Scientist: This site on a Bacteroidota protein, Activator of Hsp90 ATPase homolog 1-like protein, mixes aromatic rings with acidic side chains. How does a binder cover the greasy parts without leaving the charges short of partners?

The target is: MTKKNLSLSISVNASANEAIKKISQVSKWWAKKVKGKSVKLNDKFTVVFGETFVDFQITEFVPNKKVVWLVTDCNLHWINNKKEWNNTEVVFEISSVKGKTKIDFTHIGLTPAAECYEDCKIGWTEHITDSLVKFIEKGKGKPQ

The starting design, a 63-residue minibinder, is: MKYDISGMSEAEKRALFRRLIREARAAGATDIKEFRAYLRDHVRELRTFFPAFDLFIRVLEEQ

This is the structural model for those sequences.
């Protein structure tokens, strides 16, 4: 039986190169407080929201095609299972479709079984389909 | 009624959250999931899902 990971798809008026560069600028579309570097394979970075934090390492990077962020530790302060994102993966896959750049977002391990699923789905949807799109296309994201 | 917190300072958010916590307790909330559900039902568009939920629970812990 397959559990469905959270996935979202967006289409942007930008090159693949521009799209993947903008994804790496985490403080411009997702979290105002970012520590470390989020550009290259093996880079480690942390997003911080008060007592909540998520540590990432980039474990896969294919130029203009794919980047994977492994969650190496976290404290989701606002749920009981505070380590719930540990060993889950955030995946961005870039492709060309009908003259635009398609970005396929998947959070592997974030399924309806997760305690945070309903709230994390709302948050990811907001940041990916609105903030990131605006950052890529207009240079103005909505980081929190 | 749902509140829009997007223009609120941290102090304003804390004051609102203290009130929502009191209301949630009066409505029978006892665990973290029930408090989160109460916040979700009373705040419009939780665009700031980590920051808003994080602050709310920190306020809950202070009581």
């Amino acid at each position: 039986m397959t559990k469905k990971n959270l996935s979202l798809s967006i289409s942007v008026n930008a090159s693949a190169n521009e799209a993947i560069k903008k994804i790496s600028q985490v403080s411009k579309w997702w979290a105002k407080k970012v520590k470390g570097k989020s550009v290259k394979l093996n880079d480690k970075f942390t997003v911080v929201f008060g007592e909540t934090f998520v540590d990432f390492q980039i474990t896969e990077f294919v130029p203009n095609k794919k980047v994977v962020w492994l969650v190496t530790d976290c404290n989701l302060h606002w749920i009981n299972n505070k380590k719930e994102w540990n060993n889950t993966e955030v995946v961005f896959e870039i492709s060309s479709v009908k003259g635009k750049t398609k970005i396929d977002f998947t959070h592997i391990g974030l399924t309806p079984a997760a305690e945070c699923y309903e709230d994390c789905k709302i948050g990811w949807t907001e940041h990916i389909t609105d903030s990131l799109v605006k950052f890529i296309e207009k240079g103005k994201g909505k980081p929190q | 009624m749902k509140y829009d917190i997007s223009g609120m300072s941290e102090a304003e958010k804390r004051a609102l959250f203290r009130r929502l916590i009191r209301e949630a307790r009066a409505a029978g909330a006892t665990d973290i999931k029930e408090f989160r559900a109460y916040l979700r039902d009373h705040v419009r568009e939780l665009r700031t899902f980590f920051p808003a939920f994080d602050l709310f629970i920190r306020v809950l812990e202070e009581q």

Colleague: It meets the site with its second and third helices and the loop between them. Every structure and binding effect here is a model's prediction, untested by experiment.

Scientist: Take R47->H. This binder loop arginine lies against the target's E126, hydrogen-bonds through its backbone to H127, and sits near the like-charged K142.

Colleague: The variant ranks about the same, so the start stays. Histidine only grazes E126 and H127. Relief from charge repulsion may offset the lost contact.

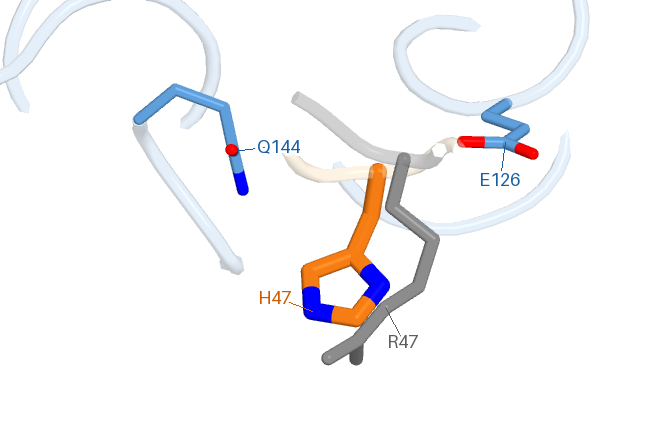
Binder mutation R47->H near target E126 and Q144, with the old side chain gray, the new one orange and target residues blue. These views use one predicted model apiece and draw its polar contacts as dashes; only those that persist from model to model count as bonds in the text.

Scientist: What about F49->Y/R58->Q? The binder's loop residue F49 rests on target D119, C120 and G123, and its R58, in the third helix, on E51.

Colleague: Computed binding goes down. Tyrosine keeps D119 but trades C120 and G123 for I122, glutamine still meets E51, and binder R40 loses its salt bridge to target E118. Either mutation could be responsible.

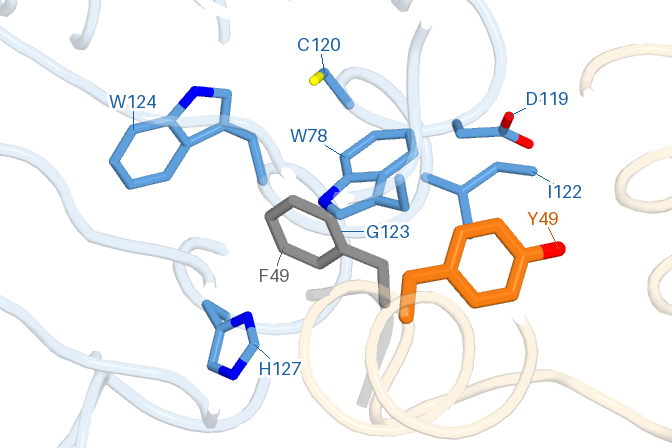
Binder F49->Y beside target D119, C120, I122 and G123.

Scientist: And R58->W alone, replacing the arginine beside the target's E51?

Colleague: The modelled interface deteriorates sharply, and the binder can't be placed reliably. A bulky, neutral ring may suit this acidic neighbour poorly.

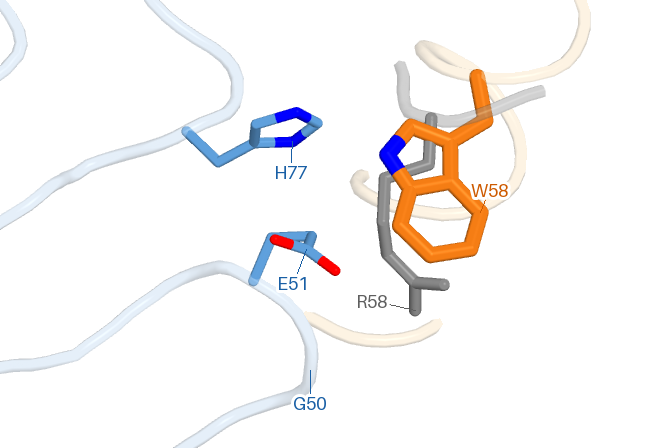
Binder R58->W with target G50, E51 and H77.

Scientist: Next is F50->M/R58->H. Besides that E51 contact, it changes the loop phenylalanine nestled among the target's F49, W78, W85 and C120.

Colleague: It ranks lower. The pose is too uncertain to read contacts from, and I can't separate the two mutations.

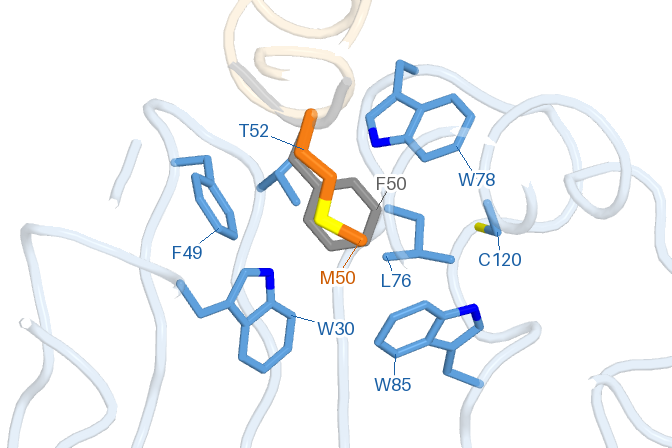
Binder F50->M amid target F49, W78, W85 and C120.

Scientist: I32->D/F50->I alters the same pocket residue, along with the second-helix isoleucine lying against target W78, I79 and N80.

Colleague: The modelled interaction gets much weaker, with no dependable pose. A charge against a largely nonpolar patch could be costly, though the pocket change may contribute too.

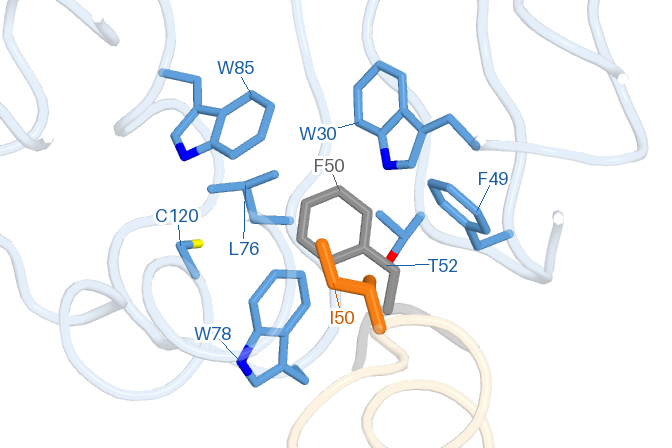
Binder F50->I amid target F49, W78, W85 and C120.

Scientist: Suppose the ring on target D119, C120 and G123 becomes an acid, with F49->E.

Colleague: Computed binding drops. Glutamate just brushes D119 and G123, and binder R40 loses its bridge to E118. Probably it covers the surface less well and is repelled by D119.

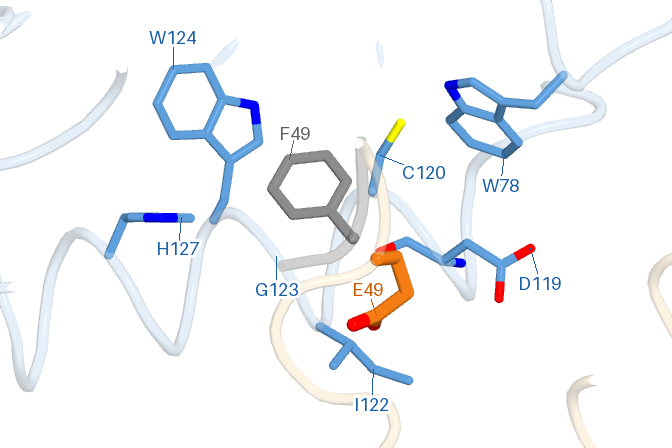
Binder F49->E near target D119, C120 and G123.

Scientist: How does I32->P fare, at the contact with the target's W78, I79 and N80?

Colleague: It ranks far lower, and the model finds no convincing placement. Proline may lack the reach to cover that patch.

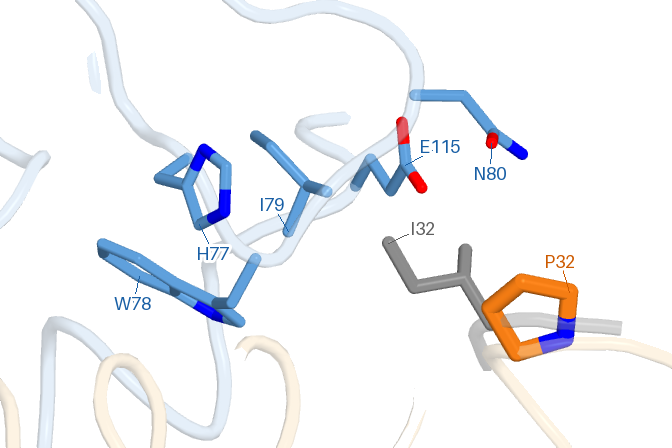
Binder I32->P by target W78, I79 and N80.

Scientist: F49->Y/F53->Y adds hydroxyls to the ring on target D119, C120 and G123, and to a third-helix ring on W78 and D119.

Colleague: Computed binding is essentially unchanged, and the start is retained. Binder Y53 keeps its partners and adds a hydrogen bond to D119, while Y49 merely skims Q144. The binder's R40 loses E118 and its T48 loses Q144. Gains and losses may cancel.

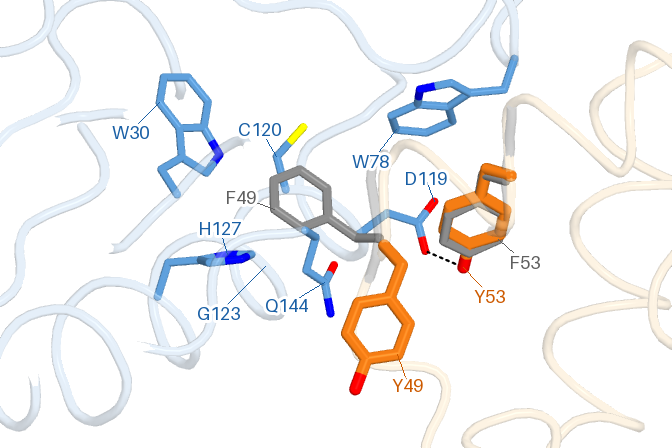
Binder F49->Y/F53->Y with target W78, D119, C120 and Q144.

Scientist: Then I32->S, again at the isoleucine against target W78, I79 and N80?

Colleague: The modelled interface deteriorates, leaving the pose in doubt. Together with proline, this suggests the starting arrangement relies on a sizeable nonpolar side chain there.

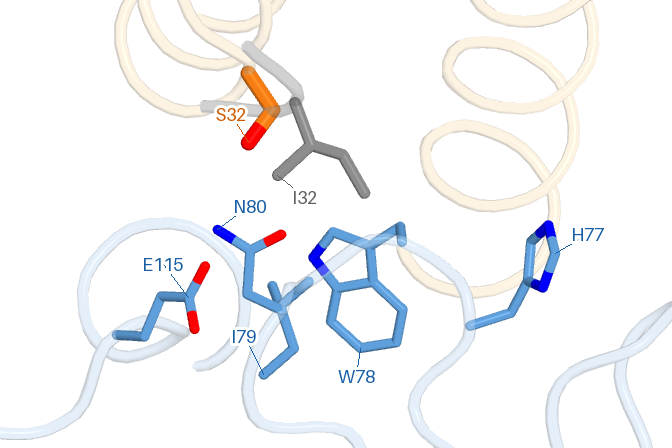
Binder I32->S by target W78, I79 and N80.

Scientist: What does F50->L do in the pocket formed by the target's F49, W78, W85 and C120?

Colleague: The modelled interaction gets weaker. Leucine reaches target F49 and W78 but not W85 or C120. The binder's own F49 slips off C120 and G123, and its R40 loses E118. Leucine seems to occupy the pocket without filling it.

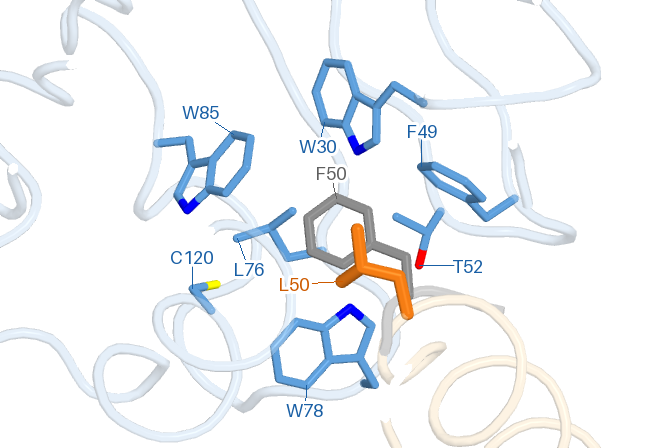
Binder F50->L amid target F49, W78, W85 and C120.

Scientist: Consider R36->Y/D54->V. Binder R36, in the second helix, touches target W78 and I79, hydrogen-bonds to W78's backbone, and forms salt bridges with E115 and D119. Binder D54, in the third, touches G50 and hydrogen-bonds to T52 and the backbone of E51 and T52.

Colleague: Computed binding goes down steeply, and no trustworthy pose emerges. Removing both polar networks is the likely cause, but their shares are unknown.

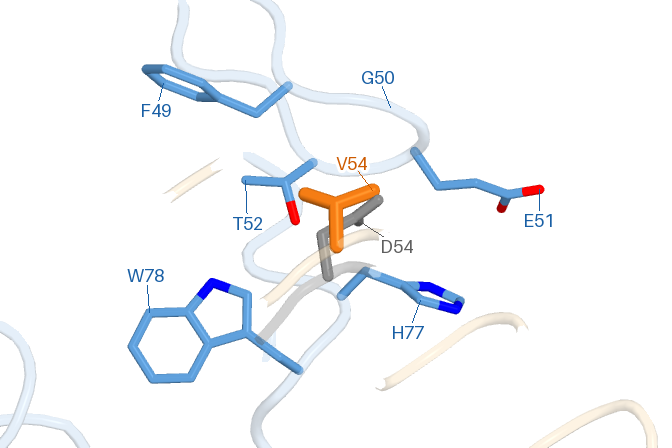
Binder D54->V near target G50, E51 and T52, with the variant superimposed on the earlier design's pose.

Scientist: And R58->V, shortening the side chain that lies along target E51?

Colleague: That ranks lower. Valine makes only glancing contact with E51 and H77, while binder I32, R40 and F49 lose N80, E118 and C120 respectively. Arginine's length and charge may help hold this edge in place.

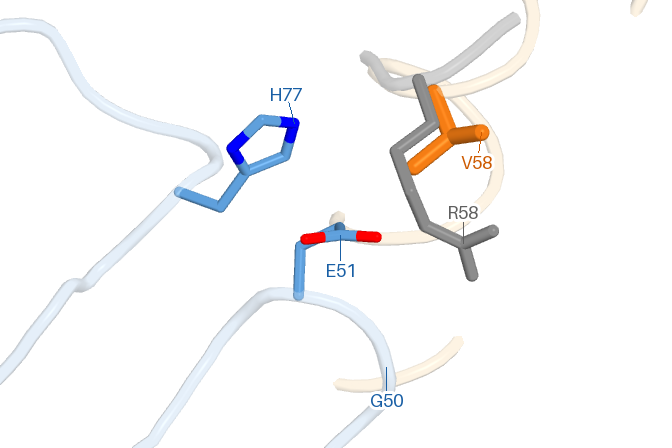
Binder R58->V with target G50, E51 and H77.

Scientist: F50->S puts a small polar residue in place of the ring among target F49, W78, W85 and C120.

Colleague: Computed binding goes up, making this the best design so far. The binder shifts, and serine lies against Q144, outside the pocket. Binder R47 gains contact with K142 and Q144 and a hydrogen bond to K142's backbone. Binder I32 leaves I79 and N80, and R36 loses its bond to W78's backbone. Perhaps serine permits a different fit, whereas leucine gave a poorer version of the old one.

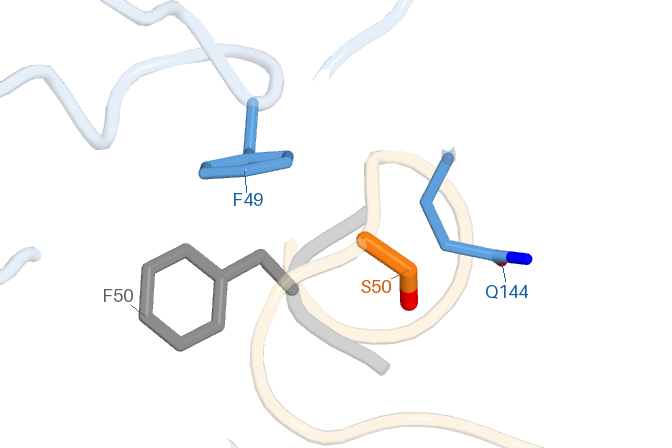
Binder F50->S with target F49 and Q144, the earlier binder superimposed on the variant's pose.

Scientist: On that design, what about R22->E/R47->H? Binder R22, in the first helix, has no consistent target partner. R47 now touches target E126, H127, K142 and Q144, forms a salt bridge with D130, and bonds to K142's backbone, still near its positive charge.

Colleague: The modelled interface improves, and both mutations are carried forward. Histidine hydrogen-bonds to E126 and touches Q144, while E22 stays off the interface. Easing repulsion from K142 could help, but R47->H alone was neutral in the earlier pose, so neither mutation can claim the gain.

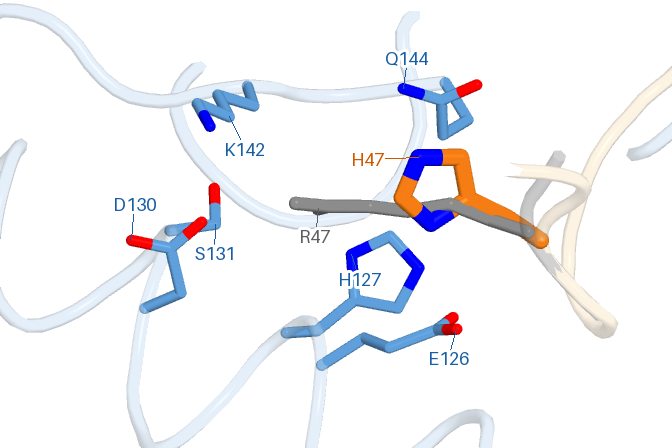
Binder R47->H among target E126, H127, D130, K142 and Q144.

Scientist: Now I32->P on this background, where the isoleucine only grazes the target's W78?

Colleague: It ranks higher and becomes the best design so far. Proline has no lasting target contact, and binder P51 loses target F49, so the contacts don't explain the gain. The mutation that was so costly before probably has little packing left to disrupt.

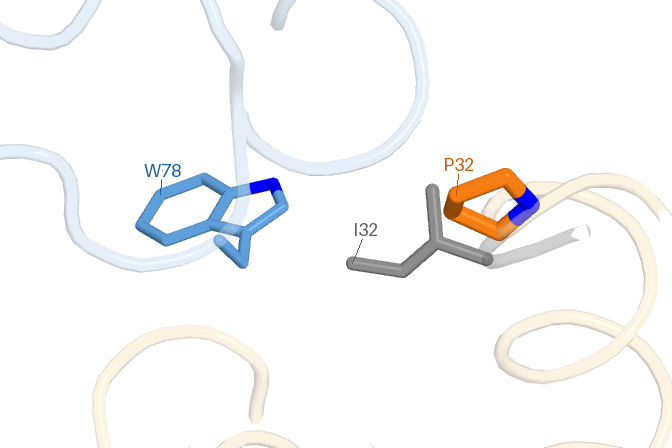
Binder I32->P near target W78.

Scientist: T48->F enlarges a binder loop residue that now sits against target W78 and D119 and hydrogen-bonds to D119's backbone.

Colleague: The modelled interaction gets far weaker. The ring still touches both, but the bond to D119 gives way to one from the binder's backbone to E126. Binder R40 also switches its salt bridge from D119 to E126. Threonine's small size and hydroxyl likely keep the loop seated.

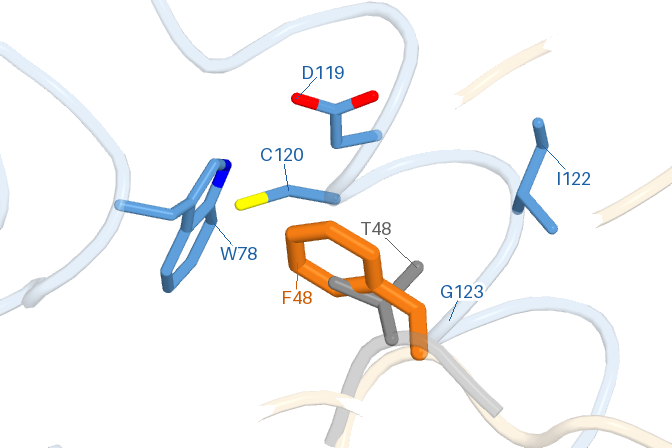
Binder T48->F with target W78 and D119.

Scientist: What of I57->T, in the third helix against the target's H77 and W78?

Colleague: Computed binding holds about level, so isoleucine stays. Threonine keeps both contacts, binder P51 regains target F49, and binder D54 adds a hydrogen bond to T52's backbone. A smaller branched side chain appears sufficient.

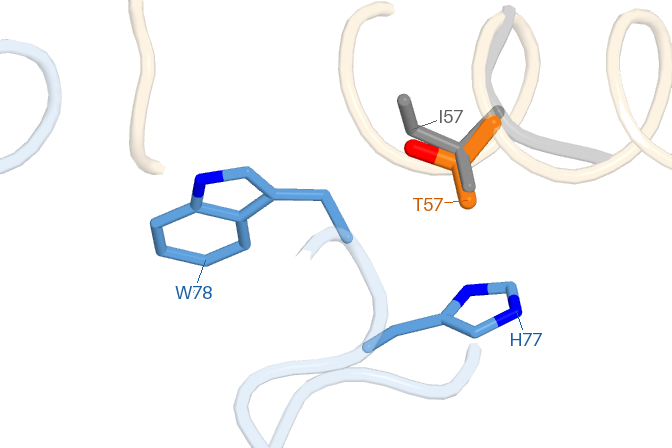
Binder I57->T against target H77 and W78.

Scientist: And H47->F, replacing the histidine that hydrogen-bonds to target E126 and touches Q144?

Colleague: It ranks about equally and isn't kept. Phenylalanine spreads across E126, H127, K142 and Q144 without that bond. Binder P51 regains target F49, and T48 gains a backbone bond to E126 but loses W78 and its bond to D119. Broader packing may balance those losses.

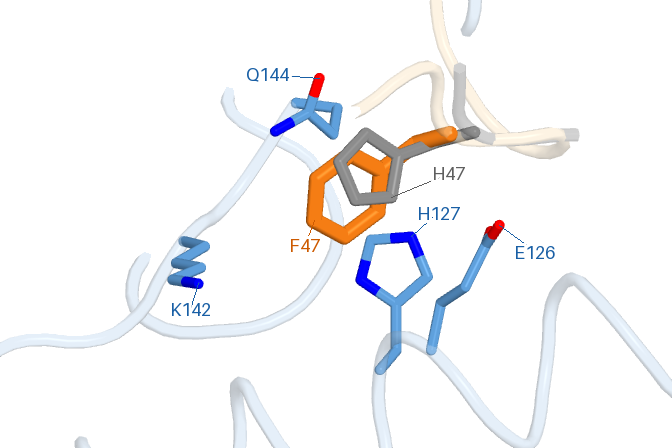
Binder H47->F among target E126, H127, K142 and Q144.

Scientist: Which design comes out best overall?

Colleague: The one carrying R22->E/I32->P/R47->H/F50->S. It ranks far higher than the start, and its interface is predicted with confidence.

Its sequence is: MKYDISGMSEAEKRALFRRLIEEARAAGATDPKEFRAYLRDHVRELHTFSPAFDLFIRVLEEQ

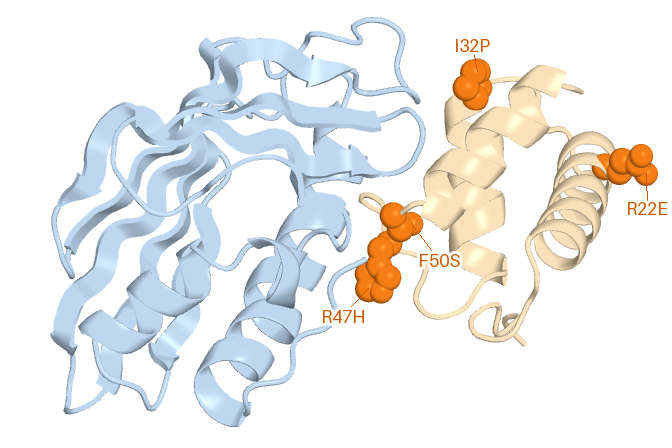
The whole final complex, with the target pale blue, the binder pale orange and side chains that differ from the start as orange spheres.

Scientist: So what does this target want from a binder?

Colleague: The predictions favor an aromatic ring in its hydrophobic pocket. In the final design, binder F49 takes over that role from position 50, touching target W30, F49, W85, C120, G123, W124 and H127. Beside it, they favor a small hydrogen-bonding residue at 48 and serine at 50. Binder F53 and I57 cover the target's W78, with threonine tolerated at 57, and histidine or phenylalanine serves at 47.

Around that core, binder R36 and R40 pair with target D119, D54 hydrogen-bonds to E51's backbone and H77, E61 bonds to H77, and R58 lies along E51 and H77. Those roles rest mainly on modelled contacts, since only R58 is mutated alone.

The predictions argue against bulk at 48 and, in the starting pose, against an acid at 49, leucine at 50, tryptophan or valine at 58, and stripping both R36 and D54. Position 32 depends on the pose: isoleucine is favored while it covers the target's W78, I79 and N80, and proline once it has moved away.